Q: A tyrosine on one of the target's helices sits among aspartate, phenylalanine and isoleucine side chains from a nanobody's CDR2. The target is a Staphylococcus pathogenicity island protein.

Its sequence is: MSYTLKDEILNKIYDLNDELKVNLIEINSTKQLYINGPSQELLKRAFNISYYQGQKQAIEAVQKMVEETNEESTLINELKVYYTNLSDSQLNLMGVLKHLNNVQFNIEKSLDEYYHYLGQENIITQINHVATDFKS

The starting nanobody is: QLQLQESGPGLVKPSETLSLTCTVSGGSVSTLLIFWSWIRQPPGKGLEWIGHIDIFDIKAYNPSLKNRVTISVDTSKNQFSLKLSSVTAADTAVYYCARSEGPGRNYDSRGQGTLVTVSS

Backbone model:
């Protein structure tokens, strides 16, 4: 049974999911949330959680694409479309964030979404890199 | 006017840790939507991305290097740093720090670079 593009992507996904589990354990074990700790560490933790949730979402989306897609060329295209849609959303949100004085702007939701998108982008770029290297 | 300047030892022994600092002037390392990156260029080769960090410690590292790389920010000194452990001759390169809007590799500012040679 030959080693396929799907096998390569799934192996990368297993590695990325293991890394995510370690990061979640570490963030849950940090005990510097008391009143005497610096408040910026709480902001870092909050946006790292958003980032990890984005990573989880991308991992699950890629797993589903691999399970449901038979043709390798279709899978490669689906991965590229996922990246393109994500990149467009990320750029739009960056544009909104640069204009912080917009009265219709919800800063907490926008930063949460931005870091969630960054987590997704981190996963999908690594998957696309693996797919490109395999086909070369 | 924003400027980035690399500093650190130009010679590192094999198996030791390469340590570099980037000092940011004319701007703040604590800037929203900005990623601070380390890149390098080995002799006769193209640029290689090492990794980046933002103000909330969101980090990403080149997968081929990730187990050896640590990037951190020191807001009190307006600096960010690179540590690359267990170096070999393959890590000899000109190292640059760089700035971009977002996680992409479209750098809008870059230091002049510092040569680090790994040699006995």
């Amino acid at each position: 049974m030959s080693y396929t593009l799907k096998d390569e992507i799934l192996n990368k996904i297993y590695d990325l999911n293991d890394e995510l589990k370690v990061n979640l354990i570490e963030i849950n074990s940090t005990k510097q949330l008391y009143i005497n700790g610096p408040s910026q560490e709480l902001l870092k933790r909050a946006f790292n959680i958003s980032y990890y949730q984005g990573q989880k979402q991308a991992i699950e989306a890629v797993q589903k694409m691999v399970e449901e897609t038979n043709e390798e060329s279709t899978l490669i295209n689906e991965l590229k479309v996922y990246y393109t849609n994500l990149s467009d959303s990320q750029l739009n949100l960056m544009g909104v964030l640069k204009h912080l004085n917009n009265v219709q702007f919800n800063i907490e939701k926008s930063l949460d979404e931005y870091y969630h998108y960054l987590g997704q982008e981190n996963i999908i770029t690594q998957i696309n890199h693996v797919a490109t290297d395999f086909k070369s | 006017q924003l400027q980035l300047q690399e500093s650190g030892p130009g010679l590192v022994k094999p198996s030791e840790t390469l340590s570099l600092t980037c000092t940011v002037s004319g701007g703040s390392v604590s800037t929203l939507l900005i990623f601070w990156s380390w890149i390098r260029q080995p002799p006769g080769k193209g640029l290689e991305w090492i990794g980046h960090i933002d103000i909330f410690d969101i980090k990403a590292y080149n997968p081929s290097l990730k187990n050896r790389v640590t990037i951190s920010v020191d807001t009190s000194k307006n600096q960010f740093s690179l540590k690359l452990s267990s170096v070999t001759a393959a890590d000899t390169a000109v190292y640059y720090c760089a700035r971009s809007e977002g996680p992409g590799r479209n750098y809008d500012s870059r230091g002049q670079g510092t040569l680090v040679t790994v040699s006995s």

How do they meet?

A: Numbering sequentially along each chain, that tyrosine is target Y115. It hydrogen-bonds to binder D54 and lies against binder F56 and I58, while CDR1 and CDR3 cover nearby leucines. All structures and outcomes here are computed, and no experiment supports them.

Q: The first variant combines F35H, K59R and E101Y. Binder F35 rests on target L118, K59 grazes target Y51, and E101 forms a salt bridge with target K98. What happens?

A: Predicted affinity rises, and this becomes the parent sequence. H35 keeps the L118 contact and hydrogen-bonds to target Y114. Y101 lies against target M94 and K98, bonding to the latter's backbone, while R59 stays peripheral. Binder P63 also reaches target H129. Added packing and hydrogen bonds may outweigh the lost salt bridge, but no single substitution can take the credit.

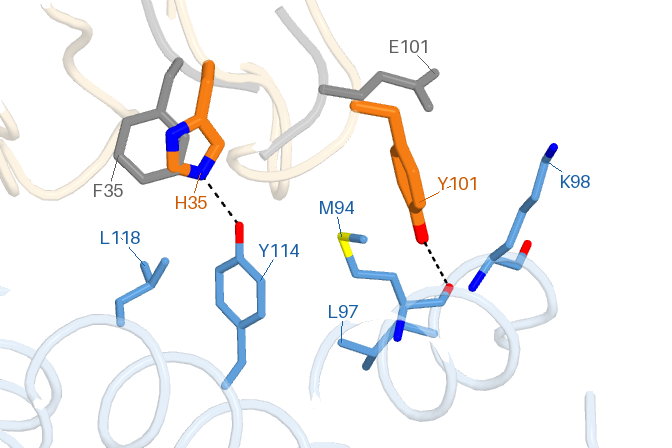
E101Y and F35H near target M94, K98, Y114 and L118, with old side chains gray, new ones orange and target residues blue. Each close-up shows one of several predicted models, with close polar atoms joined by dashes; the text counts only contacts that most of the models share.

Q: In CDR2, D54 both touches and hydrogen-bonds to target Y115. What does D54M do?

A: It brings a large predicted loss, and the complex has no reliable pose. Methionine is longer and cannot replace a carboxylate as partner to the tyrosine hydroxyl, which may be the cause.

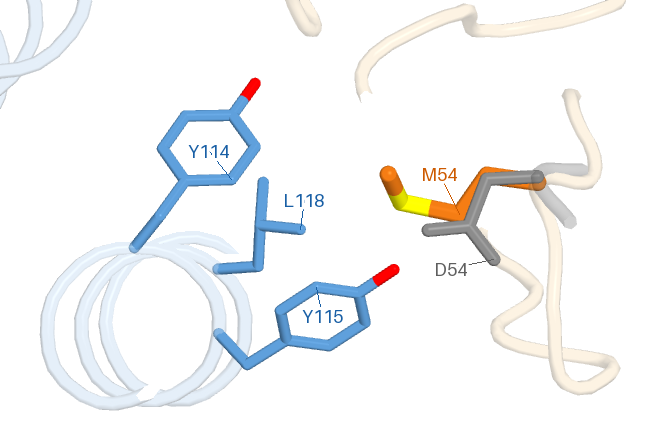
D54M beside target Y114, Y115 and L118.

Q: A60, also in CDR2, makes no lasting contact with the target. How does A60I fare?

A: It outperforms the parent sequence in silico and is carried forward. I60 reaches target L118, so the larger hydrophobic side chain probably covers surface that alanine leaves open.

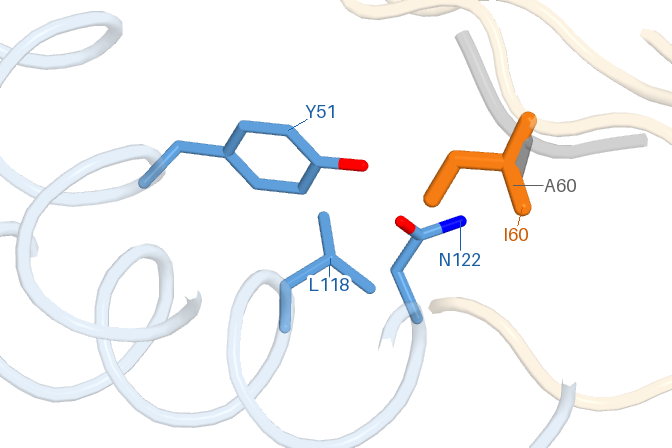
A60I with target Y51, L118 and N122.

Q: G102 in CDR3 only brushes target M94 and Y114. What about G102Y?

A: Predicted binding is weaker. Y102 finds target L91, but binder Y101 loses its bond to the target K98 backbone, and binder P103 leaves target Y114. The loop may need glycine's small size or flexibility to seat these neighbors.

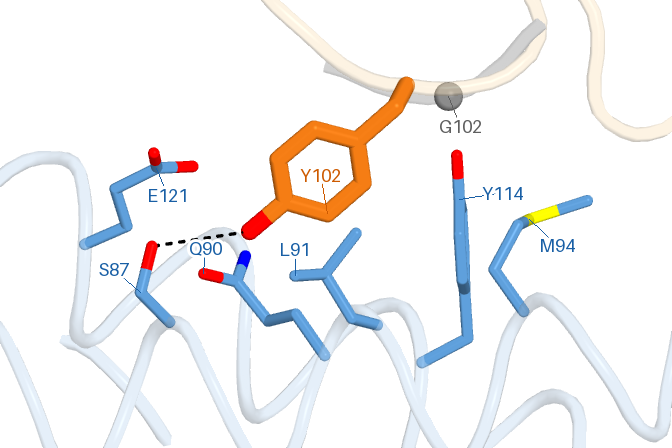
G102Y among target Q90, L91, M94 and Y114.

Q: Take I55L, I60Q and P103N together. Binder I55 skims target Y115, I60 rests on target L118, and P103 on target Y114 and L118. What is the result?

A: The variant underperforms in silico. L55 changes little. Q60 hydrogen-bonds to the L118 backbone, and N103 gives up Y114 while bonding to target E121. The new polar contacts seem a poor exchange for hydrophobic packing, though the individual effects are not separated.

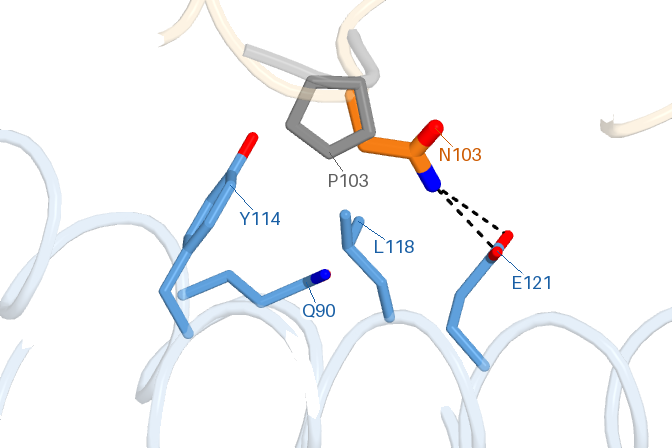
P103N with target Y114, L118 and E121.

Q: In CDR1, L32 sits against target L111. Does L32Y matter?

A: It is predicted to be harmless but no real improvement, so the parent sequence stays. Y32 leaves L111 and just reaches target L43, suggesting that the leucine's contact is dispensable.

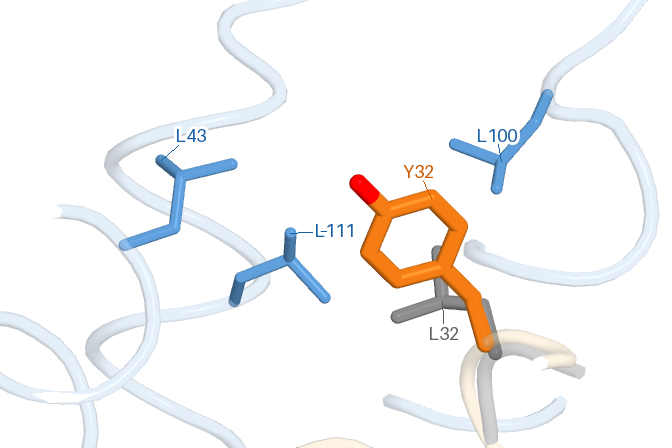
L32Y near target L43, L100 and L111.

Q: Suppose I60Q and P103N come with N106S instead. Binder I60 and P103 share target L118, with P103 also on Y114, while binder N106 has no stable partner. What then?

A: Predicted affinity falls. Q60 again bonds to the L118 backbone, N103 keeps only L118, and S106 stays off the target. Lost packing at binder positions 60 and 103 is again a plausible cause.

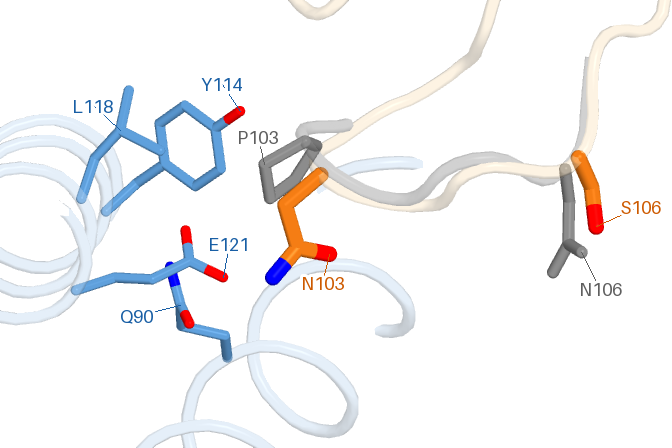
P103N and N106S with target Q90, Y114, L118 and E121.

Q: And I60Q with I34V? Binder I60 lies on target L118, whereas I34 in CDR1 has no consistent contact.

A: The predicted loss is large. Q60 now hydrogen-bonds to target Y51, V34 remains out of contact, and binder Y101 loses its bond to the target K98 backbone. Every variant with Q60 does worse, which suggests a preference for a hydrophobic side chain, but the contacts do not explain why this one falls so far.

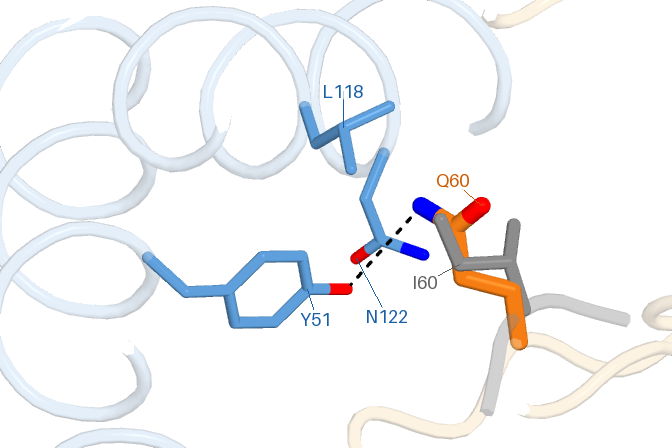
I60Q beside target Y51, L118 and N122.

Q: D57 in CDR2 lies against target K44 and forms a salt bridge with it. How does D57N compare?

A: It is predicted to be harmful. N57 hardly meets K44. Asparagine is about the same size as aspartate but neutral, so the charge is probably what counts.

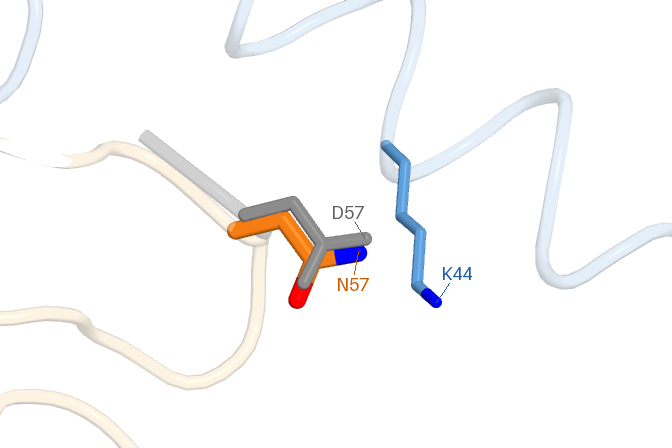
D57N and target K44.

Q: What if P103V alone replaces the CDR3 proline that covers target Y114 and L118?

A: That gives a predicted loss. V103 retains L118 but exchanges Y114 for target Q90. Since valine is also nonpolar, proline's ring shape or its restraint on the backbone may matter, which would fit the asparagine variants too.

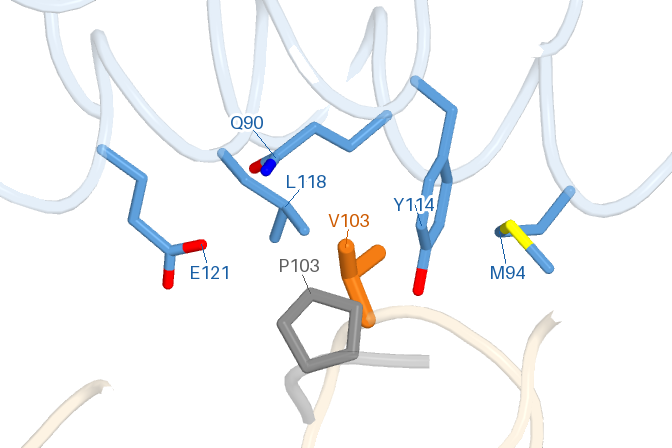
P103V among target Q90, Y114 and L118.

Q: How about pairing I34V with G102Y? Binder I34 has no regular partner, and G102 lightly touches target M94 and Y114.

A: The pair underperforms in silico. Y102 settles on M94 this time, yet binder Y101 and P103 lose the same contacts as with G102Y alone. That supports the idea that a bulky residue here disturbs CDR3.

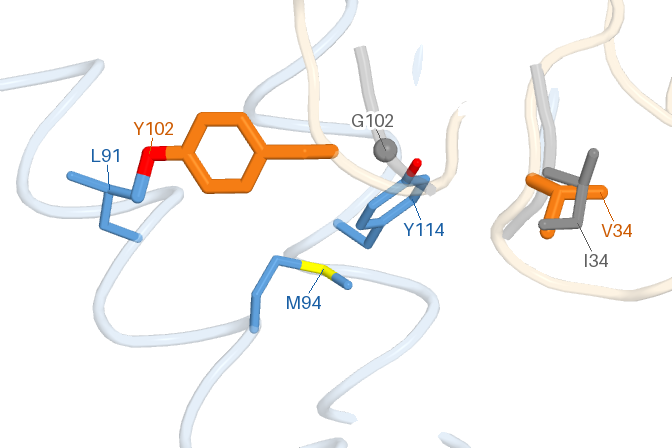
G102Y and I34V with target L91, M94 and Y114.

Q: Back at binder D54, the hydrogen-bond partner of target Y115, what does D54L give?

A: Predicted binding is far weaker. L54 only skims target Y114, Y115 and L118. Binder F56 loses Y115 and its backbone bond to target N48, and binder I58 also leaves N48. Taken with D54M, this suggests that the aspartate's bond positions the surrounding loop.

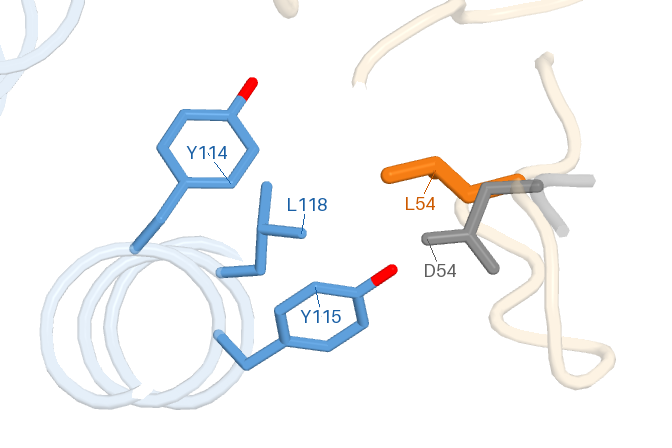
D54L next to target Y114, Y115 and L118.

Q: Within CDR1, L32 contacts target L111, while I34 has no settled contact. What comes of L32E with I34V?

A: This is a predicted gain, and the variant becomes the parent sequence. E32 makes no lasting contact and V34 grazes target L93, but their neighbors shift. Binder L33 trades target Y114 for L93 and L111, binder H35 rests against Y114, and binder Y101 leaves target K98. CDR1 may be seating itself better, although neither substitution is tested alone.

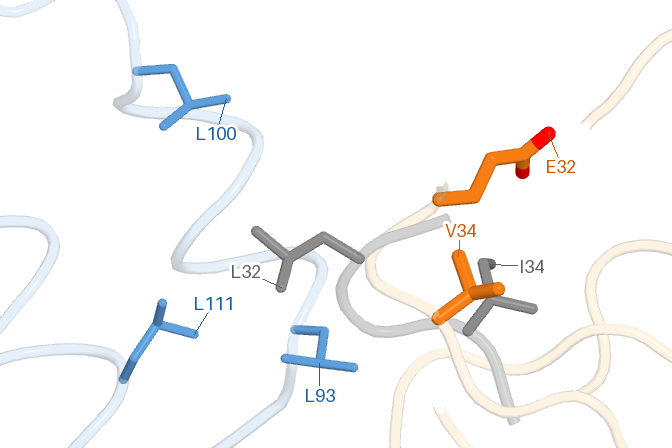
L32E and I34V near target L93, L100 and L111.

Q: Consider I55F, D57E and Y101E. Binder I55 is now off the target, and D57 pairs with target K44. Binder Y101 covers target L93, M94 and L97, with a backbone-to-backbone bond to L93. How does this variant do?

A: Predicted affinity falls sharply, with no dependable pose to inspect. Glutamate would suit that hydrophobic patch poorly, and a longer acid at 57 might misplace the salt bridge, but either explanation is conjecture.

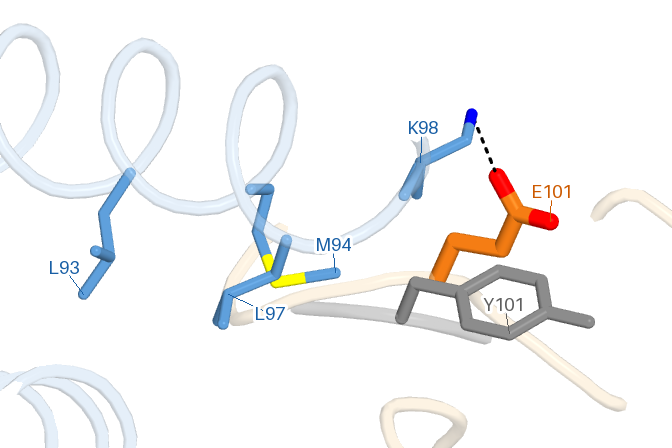
Y101E with target L93, M94, L97 and K98.

Q: What about L33F, F56M and I58F? Binder L33 touches target L93, L97 and L111. F56 meets target L43, K44, F47 and Y115 and bonds through its backbone to N48, while I58 meets target N48, Y51 and Y115.

A: Together they are predicted to be very harmful, and no trustworthy arrangement emerges. All three positions stay hydrophobic, so shape probably matters at one or more of them.

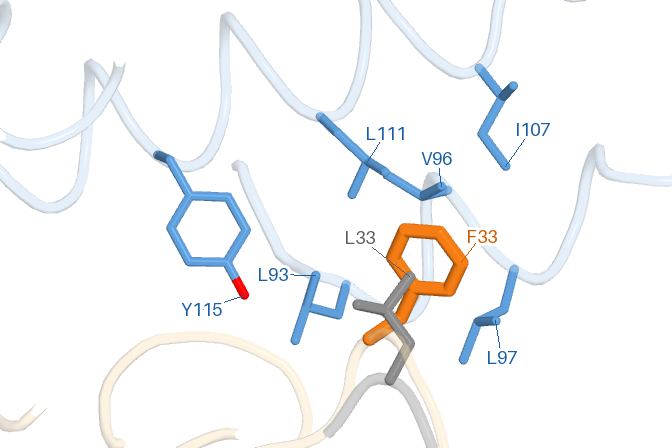
L33F, laid onto the parent sequence's pose, with target L93, V96, L97 and L111.

Q: And V34Y, H35Y and Y101E? Binder V34 brushes target L93, H35 rests on target L93 and Y114 and bonds to Y114, and Y101 covers target L93, M94 and L97.

A: The variant underperforms badly in silico, and its placement is too uncertain to give contacts. Larger rings may crowd CDR1, while glutamate would put a charge against nonpolar surface. Their separate contributions are unknown.

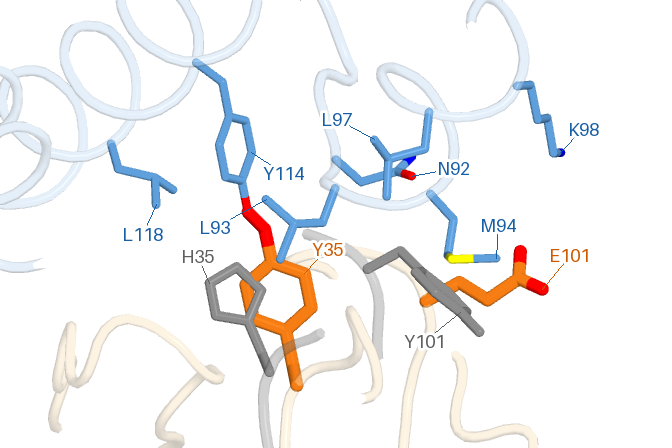
Y101E and H35Y among target L93, M94, L97 and Y114.

Q: Which design comes out best overall?

A: The one carrying L32E, I34V, F35H, K59R, A60I and E101Y. Its predicted binding is far stronger than the starting design's, and its interface is modelled with confidence.

Its sequence is: QLQLQESGPGLVKPSETLSLTCTVSGGSVSTELVHWSWIRQPPGKGLEWIGHIDIFDIRIYNPSLKNRVTISVDTSKNQFSLKLSSVTAADTAVYYCARSYGPGRNYDSRGQGTLVTVSS

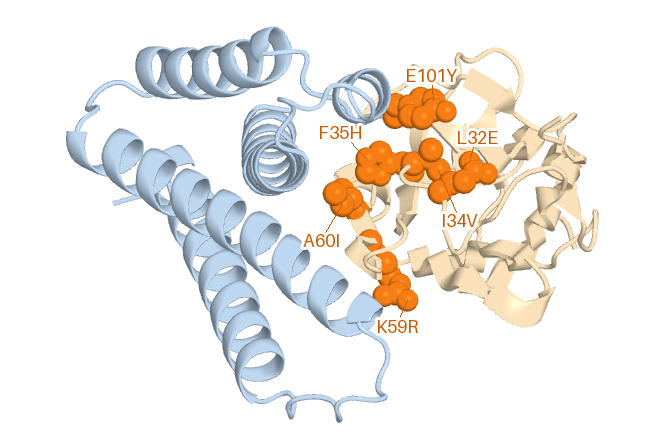
The whole final complex, with the target pale blue, the binder pale orange and side chains that differ from the start as orange spheres.

Q: So what does this target want from a binder?

A: The predictions favor fitted hydrophobic packing around well-placed polar anchors. In CDR2, that means aspartate at 54 for target Y115, a negative charge at 57 for target K44, F56 and I58 alongside Y115, and isoleucine at 60 over target Y51 and L118. Binder L33 and Y101 cover the patch around target L93 and L97, binder H35 hydrogen-bonds to target Y114, and binder P103 lies on target Y117, L118 and E121. Binder position 32 is permissive.

The predictions argue against hydrophobic replacements at 54, a neutral residue at 57, bulk at 102 and replacing proline at 103. Less directly, since the evidence comes from combined substitutions, they also disfavor glutamine at 60, glutamate at 101, and reshaping 33, 56 and 58 together.